# Shaping a minibinder for a peroxiredoxin

Our target was a peroxiredoxin family protein from Terriglobus aquaticus.

Target sequence: MPVGSMLPRFALPDSSTGREVHSEDLLSLGPLIISFFRGRWDPYCVTELEMWRDLYPEVRRRRALLIAVSPQTLRQGDFAVQQHELPFPLLRDEHCGVAEQLGIAYGVTAEMDRYYRSILVSLPFINSGRNVMDTAAGDAGRLPLPATFLVAGEGQIRFAEGYADHRVRPEPRDVLALL

Starting binder: MRFKYLSELTEEELERIGEEVVEAIKTDPEAREEFIKWLGRQLGGIIIDDEEDEETLPPEYQEKLQRLRENPEEFFEPDPEWAYPFYRYLKRRR

The two are predicted to dock like this:
């Protein structure tokens, strides 16, 4: 989505509570940072989440909120919240529906799925809860490009950056400085 | 003490970090144990907190984990950037 457009409305479950979180409710509380990430299995994503954790007191001091969004099952998302002590919600974007609306979703090829399995990452297990013991090739689905959005309280996107190269992402401090 | 962000690291710095992480895993039993636990938590929700959890995995997974214990470069060599989050994890524990 281009900067200047309005954030599409969404409702996604919180990984820790299972309850639906509505984008309108978040925006009613002030500016919103949305960090899309691939999963807790991606070391670049983990580093970024921990950077946001460390910066979150400043996000709150500026009267803003942050949410993280990934396709992982609620259980996998809650593991990330607990393991990394995330002070913000991690919402499940099942099948990357919201990421696709924002133009940052891509399909995982069989070749990429084989690579991830070779390093002990089973996307069907992580994102859909399929049995990790099932080693047959499966539908790996979609992943988001790692991306950061800054949305004003009235819903206008003020910053939007995501990159095809999964190693590249906006610096959290640079995004924070825009508040 | 603050770590550089990934965007601030040069390719040479990442190579050195990858080599240091691989060397630590190969030579320091505590770092090796932490690597396996880190893999379980980071890569798929396979929680390998003790020997009993690992023994419940399919044999091919157990063989893969054993191979990675002995040859961590197989995990990091294709993409040395994957070493940096673990490098930071190891350094923060000290």
């Amino acid at each position: 989505m281009p900067v200047g457009s309005m954030l599409p409305r969404f409702a996604l479950p919180d990984s820790s509570t299972g309850r639906e979180v509505h984008s309108e409710d978040l925006l009613s509380l002030g500016p919103l940072i949305i960090s899309f990430f691939r999963g807790r299995w991606d070391p670049y994503c983990v580093t970024e989440l921990e950077m946001w954790r460390d910066l979150y007191p400043e996000v709150r001091r500026r009267r803003a909120l942050l949410i993280a969004v990934s396709p992982q099952t609620l259980r996998q998302g809650d593991f990330a919240v607990q393991q990394h002590e995330l002070p913000f919600p991690l919402l499940r974007d099942e099948h990357c529906g919201v990421a696709e609306q924002l133009g940052i979703a891509y399909g995982v090829t069989a070749e990429m799925d084989r690579y991830y399995r070779s390093i002990l990452v089973s996307l069907p297990f992580i994102n859909s809860g399929r049995n990790v013991m099932d080693t047959a090739a499966g539908d790996a689905g979609r992943l988001p490009l790692p991306a950061t959005f800054l949305v004003a309280g009235e819903g206008q996107i003020r910053f939007a950056e995501g990159y095809a190269d999964h190693r590249v992402r906006p610096e959290p401090r640079d995004v924070l400085a825009l508040l | 003490m603050r770590f550089k962000y990934l965007s601030e690291l040069t390719e040479e710095e990442l190579e050195r970090i990858g080599e240091e992480v691989v060397e630590a895993i190969k030579t320091d039993p505590e770092a090796r144990e932490e690597f396996i636990k880190w893999l379980g938590r980071q890569l798929g929700g396979i929680i390998i907190d003790d020997e009993e959890d690992e023994e419940t995995l399919p044999p091919e997974y157990q063989e893969k984990l054993q191979r990675l214990r002995e040859n961590p470069e197989e995990f990091f060599e294709p993409d040395p950037e994957w070493a940096y989050p673990f490098y930071r994890y190891l350094k923060r524990r000290r």

All the structures and binding outcomes here were computed, and none was measured.

## 1. L65G

We began in the binder's fourth helix with L65G, replacing a leucine that grazed target L120. Computed binding went down. The variant could not be placed reliably on the target, perhaps because flexible glycine weakened the helix.

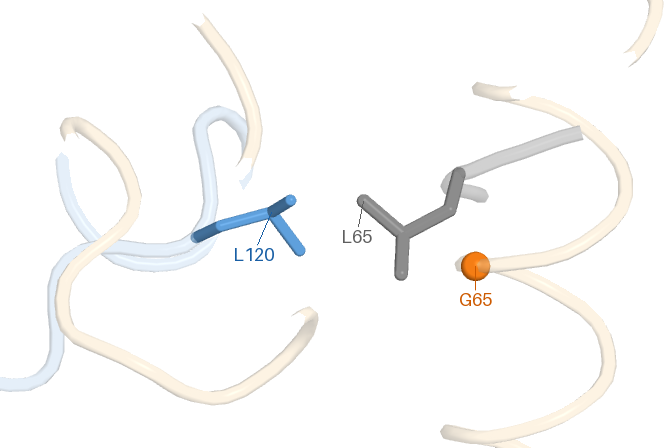
L65G near target L120, overlaid on the earlier pose, with the old side chain gray, the new residue orange and the target blue. Dashes in these pictures mark polar contacts in a single prediction; only those that persist from model to model count as bonds in the text.

## 2. D79E

Next, D79E lengthened a binder loop residue that brushed target Y115. This lowered computed binding. The resulting pose was uncertain, leaving no contacts to explain why.

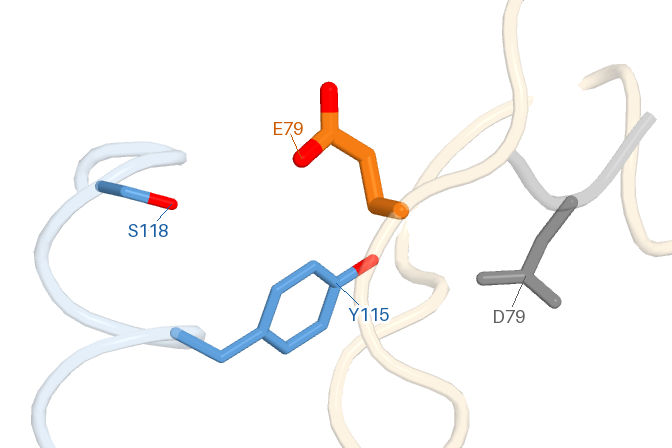
D79E overlaid on the earlier pose, beside target Y115 and S118.

## 3. Y61H

Y61H replaced a fourth-helix tyrosine resting against target L120. Computed binding held about level, and the tyrosine stayed. Histidine only skimmed target V132, suggesting that the original packing was dispensable in this design.

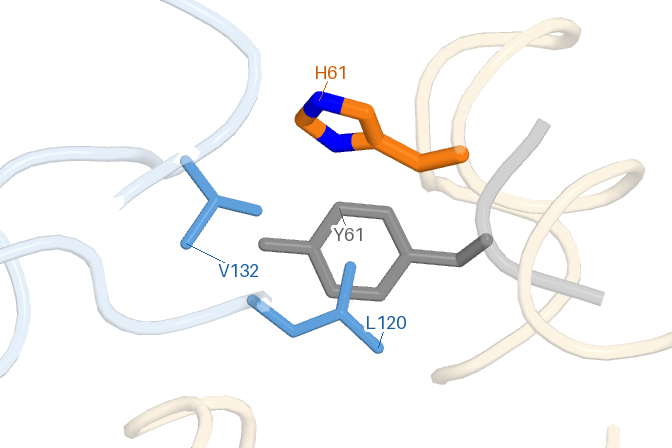
Y61H with target L120 and V132.

## 4. G44N

In the binder's second helix, G44N added a side chain where glycine had lightly touched target R40, W41, Q76, L120, F125 and I126. Computed binding went up sharply, making this the best design so far.

The asparagine hydrogen-bonded to the backbone of target L120 and S122, while its own backbone bonded to target Q76. It also nestled against target F125 and I126, and binder I46 gained contact with F125. An amide can both donate and accept hydrogen bonds, which probably suited the exposed backbone of this target loop.

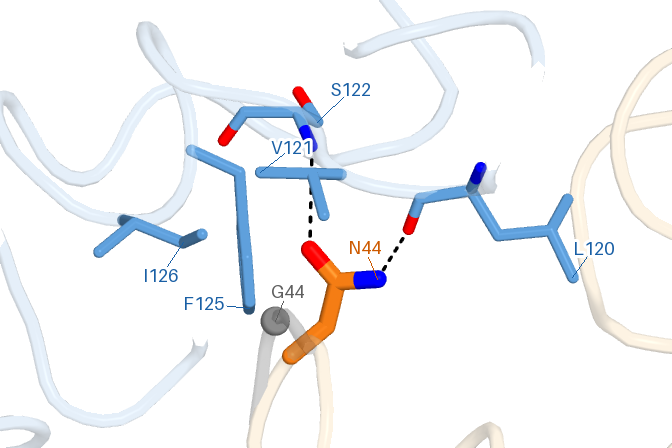
G44N among target L120, V121, S122, F125 and I126.

## 5. N44L

N44L exchanged that asparagine, with its bonds to target Q76, L120 and S122, for a similarly sized hydrophobic residue. Down went computed binding, so asparagine remained. Leucine leaned on target L120 but lost the hydrogen bonds and the packing against F125 and I126. Filling the space was apparently not enough.

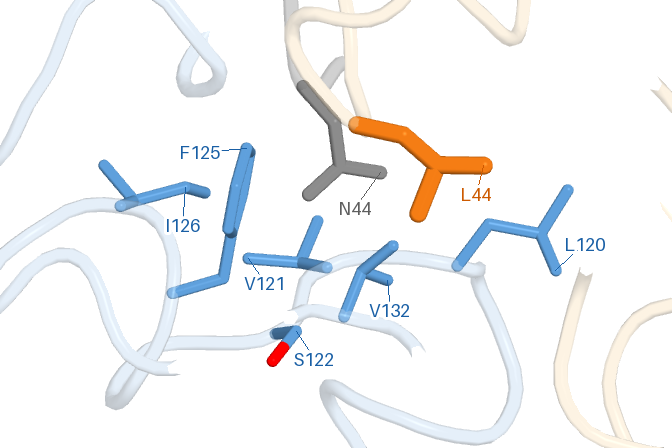
N44L with target L120, V121, S122, F125, I126 and V132.

## 6. R41F

Also in the second helix, R41F replaced an arginine whose backbone hydrogen-bonded to target R40. Computed binding rose, and the change was carried forward.

Phenylalanine kept that bond and lay against target R40 and F79. Elsewhere, binder Y5 and E60 gained packing with target E50 and M133 respectively, while binder Q42 and K64 lost hydrogen bonds. The flat ring plausibly helped by covering both an aromatic neighbor and the arginine's long side chain.

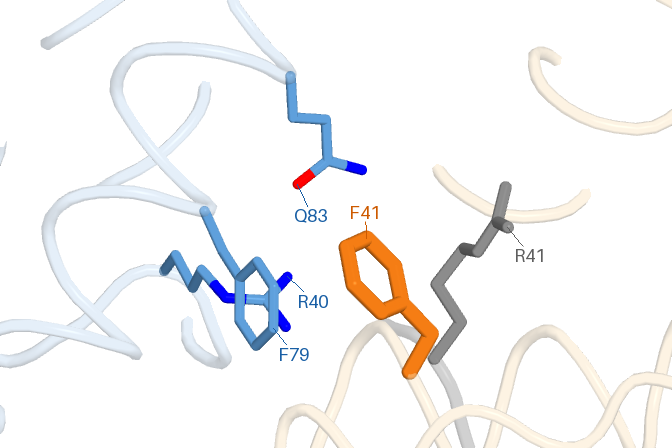
R41F beside target R40, F79 and Q83.

## 7. P85F

Over in the sixth helix, P85F replaced a proline that sat against target P43. With this variant computed binding went up, giving a new best design so far.

Phenylalanine reached target V46 as well as P43. Binder L39, E81 and W82 gained packing, although F75 and W82 eased off target I119, and binder Y5 off target T47. Wider hydrophobic coverage may have helped, as may removing proline from a helix.

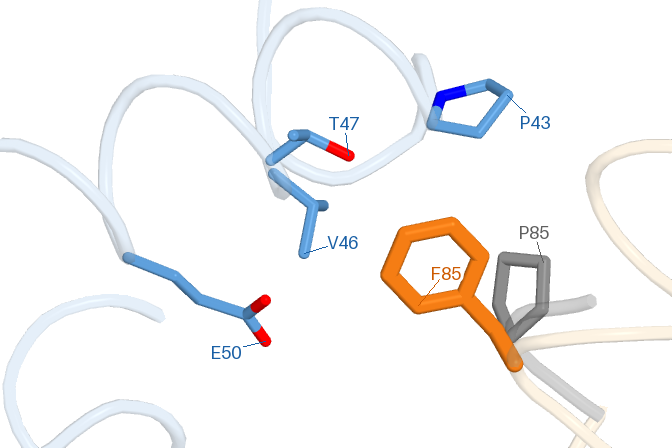
P85F with target P43, V46, T47 and E50.

## 8. Q42N

Q42N shortened a second-helix glutamine that hydrogen-bonded to target Q83 and the backbone of target R40. Computed binding fell. Asparagine retained only the Q83 bond, so the same amide probably needed glutamine's extra reach.

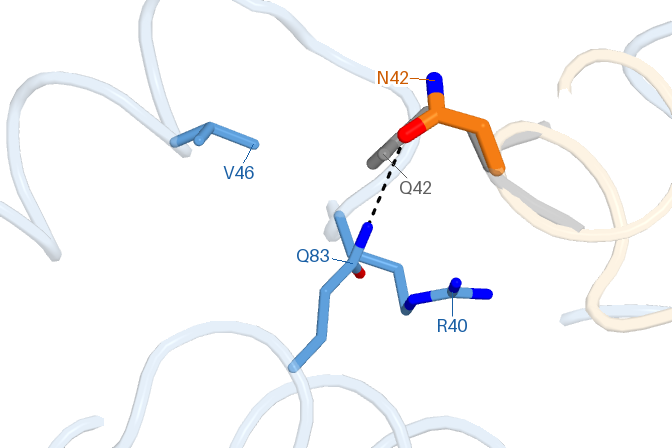
Q42N near target R40, V46 and Q83.

## 9. L43Y

Next door, L43Y replaced a leucine tucked against target L120 and V121. The result was a drop in computed binding. Yet tyrosine kept those partners and added target W41 and I119. The contacts did not explain the loss, though a bulky ring with a polar tip may have fitted awkwardly.

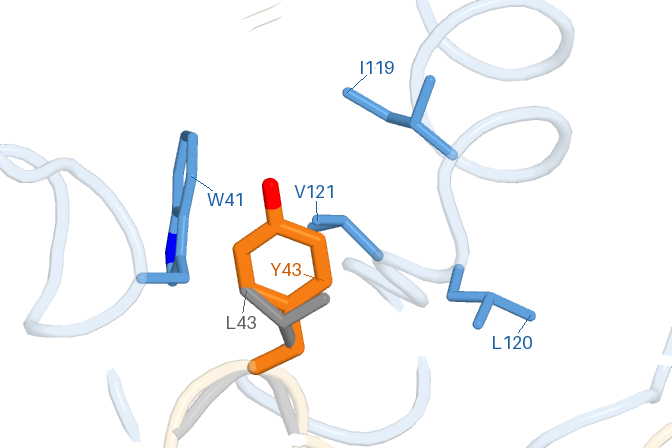
L43Y among target W41, I119, L120 and V121.

## 10. P59K

P59K put a positive charge in the fourth helix, where proline had no consistent target contact. Computed binding was essentially unchanged, and the change was left behind. Lysine found no steady partner either, and a new hydrogen bond from binder D79 to target Y115 brought no evident benefit.

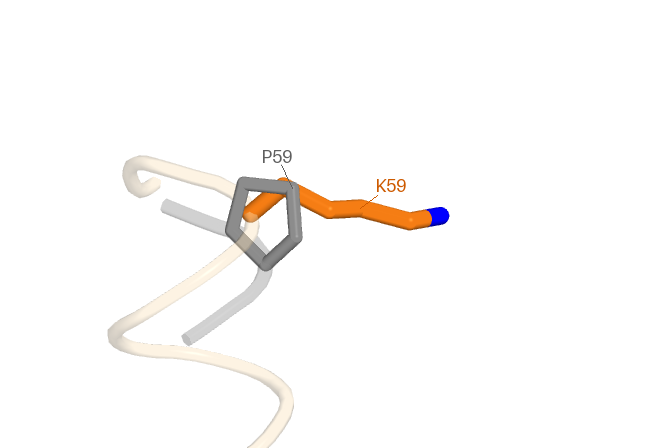
P59K, with no target residue near enough to show.

## 11. F75M

In the fifth helix, F75M replaced a ring that just reached target I119. Computed binding declined. Methionine made no lasting target contact, and binder E81 lost its hydrogen bond to target Y44, although binder L65 and D79 gained contacts. The ring may have helped position nearby parts of the binder.

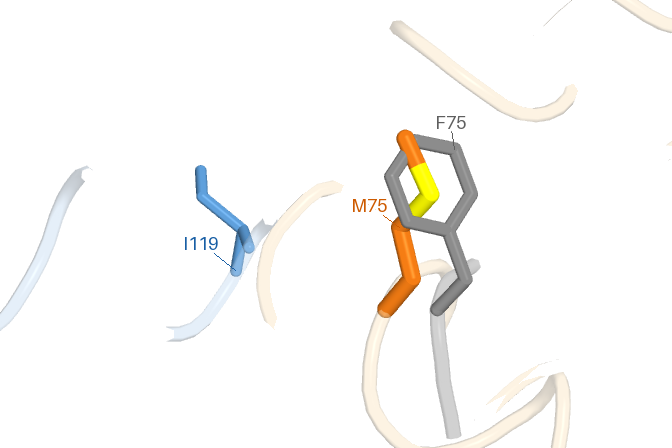
F75M beside target I119.

## 12. Y5R

Y5R replaced a loop tyrosine that lay against target E50 and M51 and hydrogen-bonded to target D54. This sent computed binding down. Arginine packed against D54 but came near target R173, and binder F85 lost its packing with target P43. Repulsion between positive charges and the lost tyrosine contacts were both plausible causes.

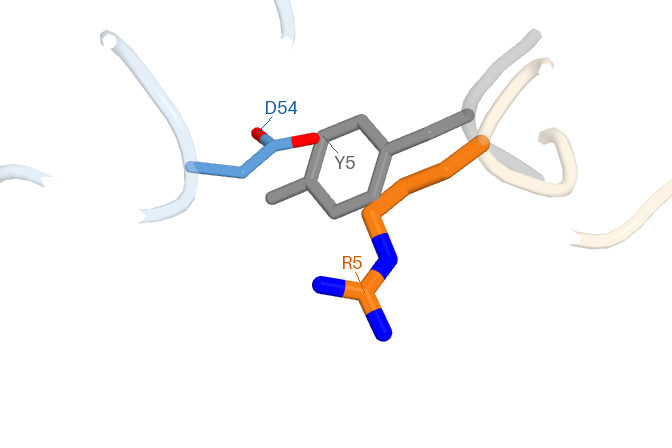
Y5R near target D54, with the earlier binder overlaid on the new pose.

## 13. F41Q

Back at binder position 41, F41Q put an amide in place of the ring covering target R40 and F79. Computed binding went down steeply. Glutamine preserved the backbone bond and the F79 contact but no longer packed against R40. Hydrogen bonds gained by binder Q42 and D79 apparently could not make up for the ring.

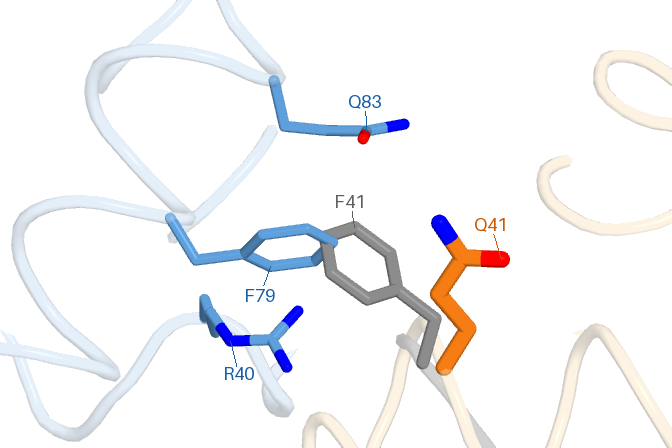
F41Q with target R40, F79 and Q83.

## 14. F41K

F41K swapped the same ring, again lying on target R40 and F79, for a flexible, charged chain. Here too the fall in computed binding was large. Lysine kept only the backbone bond, and binder Y61 and K64 lost contacts. Of the residues tried here, only phenylalanine packed against both R40 and F79, which likely explained its advantage.

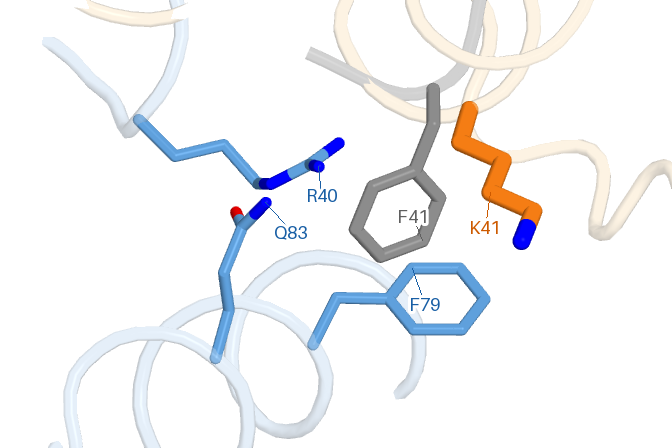
F41K with target R40, F79 and Q83.

## 15. D79N

D79N neutralized the loop aspartate, which now lightly touched target Y115 and I119. Computed binding went up, and this became the best design so far. Asparagine made the same faint contacts, so they offered no explanation. Since glutamate had lowered computed binding earlier, shedding the negative charge may have mattered.

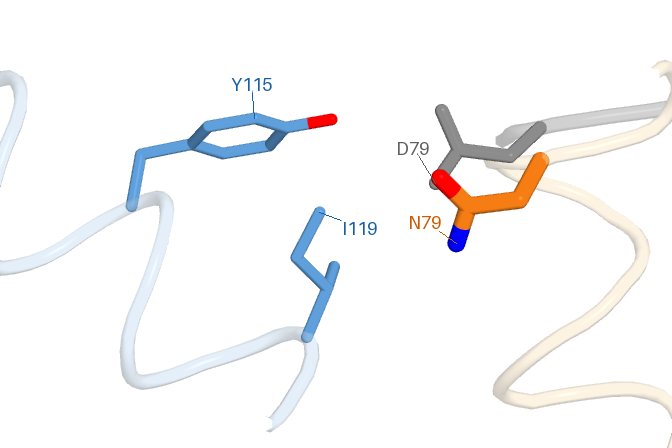
D79N beside target Y115 and I119.

## 16. I47N

I47N put a polar residue in a binder loop where isoleucine pressed against target F79. Computed binding dropped, and isoleucine stayed. Asparagine had no stable target contact, suggesting that this aromatic surface needed a hydrophobic partner.

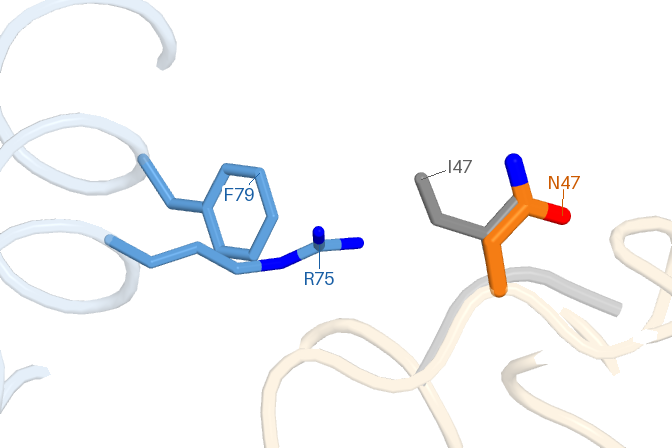
I47N near target R75 and F79.

## What the predictions favored

The best design overall combined R41F, G44N, D79N and P85F. Its interface was confidently predicted, and its computed binding was far above the starting binder's.

Final sequence: MRFKYLSELTEEELERIGEEVVEAIKTDPEAREEFIKWLGFQLNGIIIDDEEDEETLPPEYQEKLQRLRENPEEFFEPNPEWAYFFYRYLKRRR

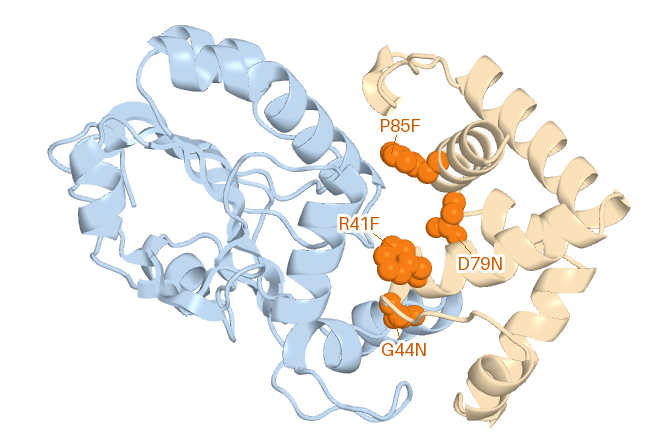
The final complex, with the target pale blue, the binder pale orange and the changed side chains as orange spheres.

So what did this target want? Around the binder's second helix, the predictions favored an aromatic ring at 41 against target R40 and F79, and a small amide at 44 bonding to the backbone of target L120 and S122. They also preferred glutamine's reach at 42, leucine over tyrosine at 43, and hydrophobic isoleucine at 47.

Farther along the interface, they favored binder Y5 against target E50, M51 and D54, and binder F85 over target P43 and V46. At the binder's lightly engaged positions, they preferred L65, F75 and a neutral amide at 79.

The choices to avoid, by these predictions, were flexible polar or charged chains at binder position 41, leucine at 44, arginine at 5, an acid at 79 and glycine within the helix at 65.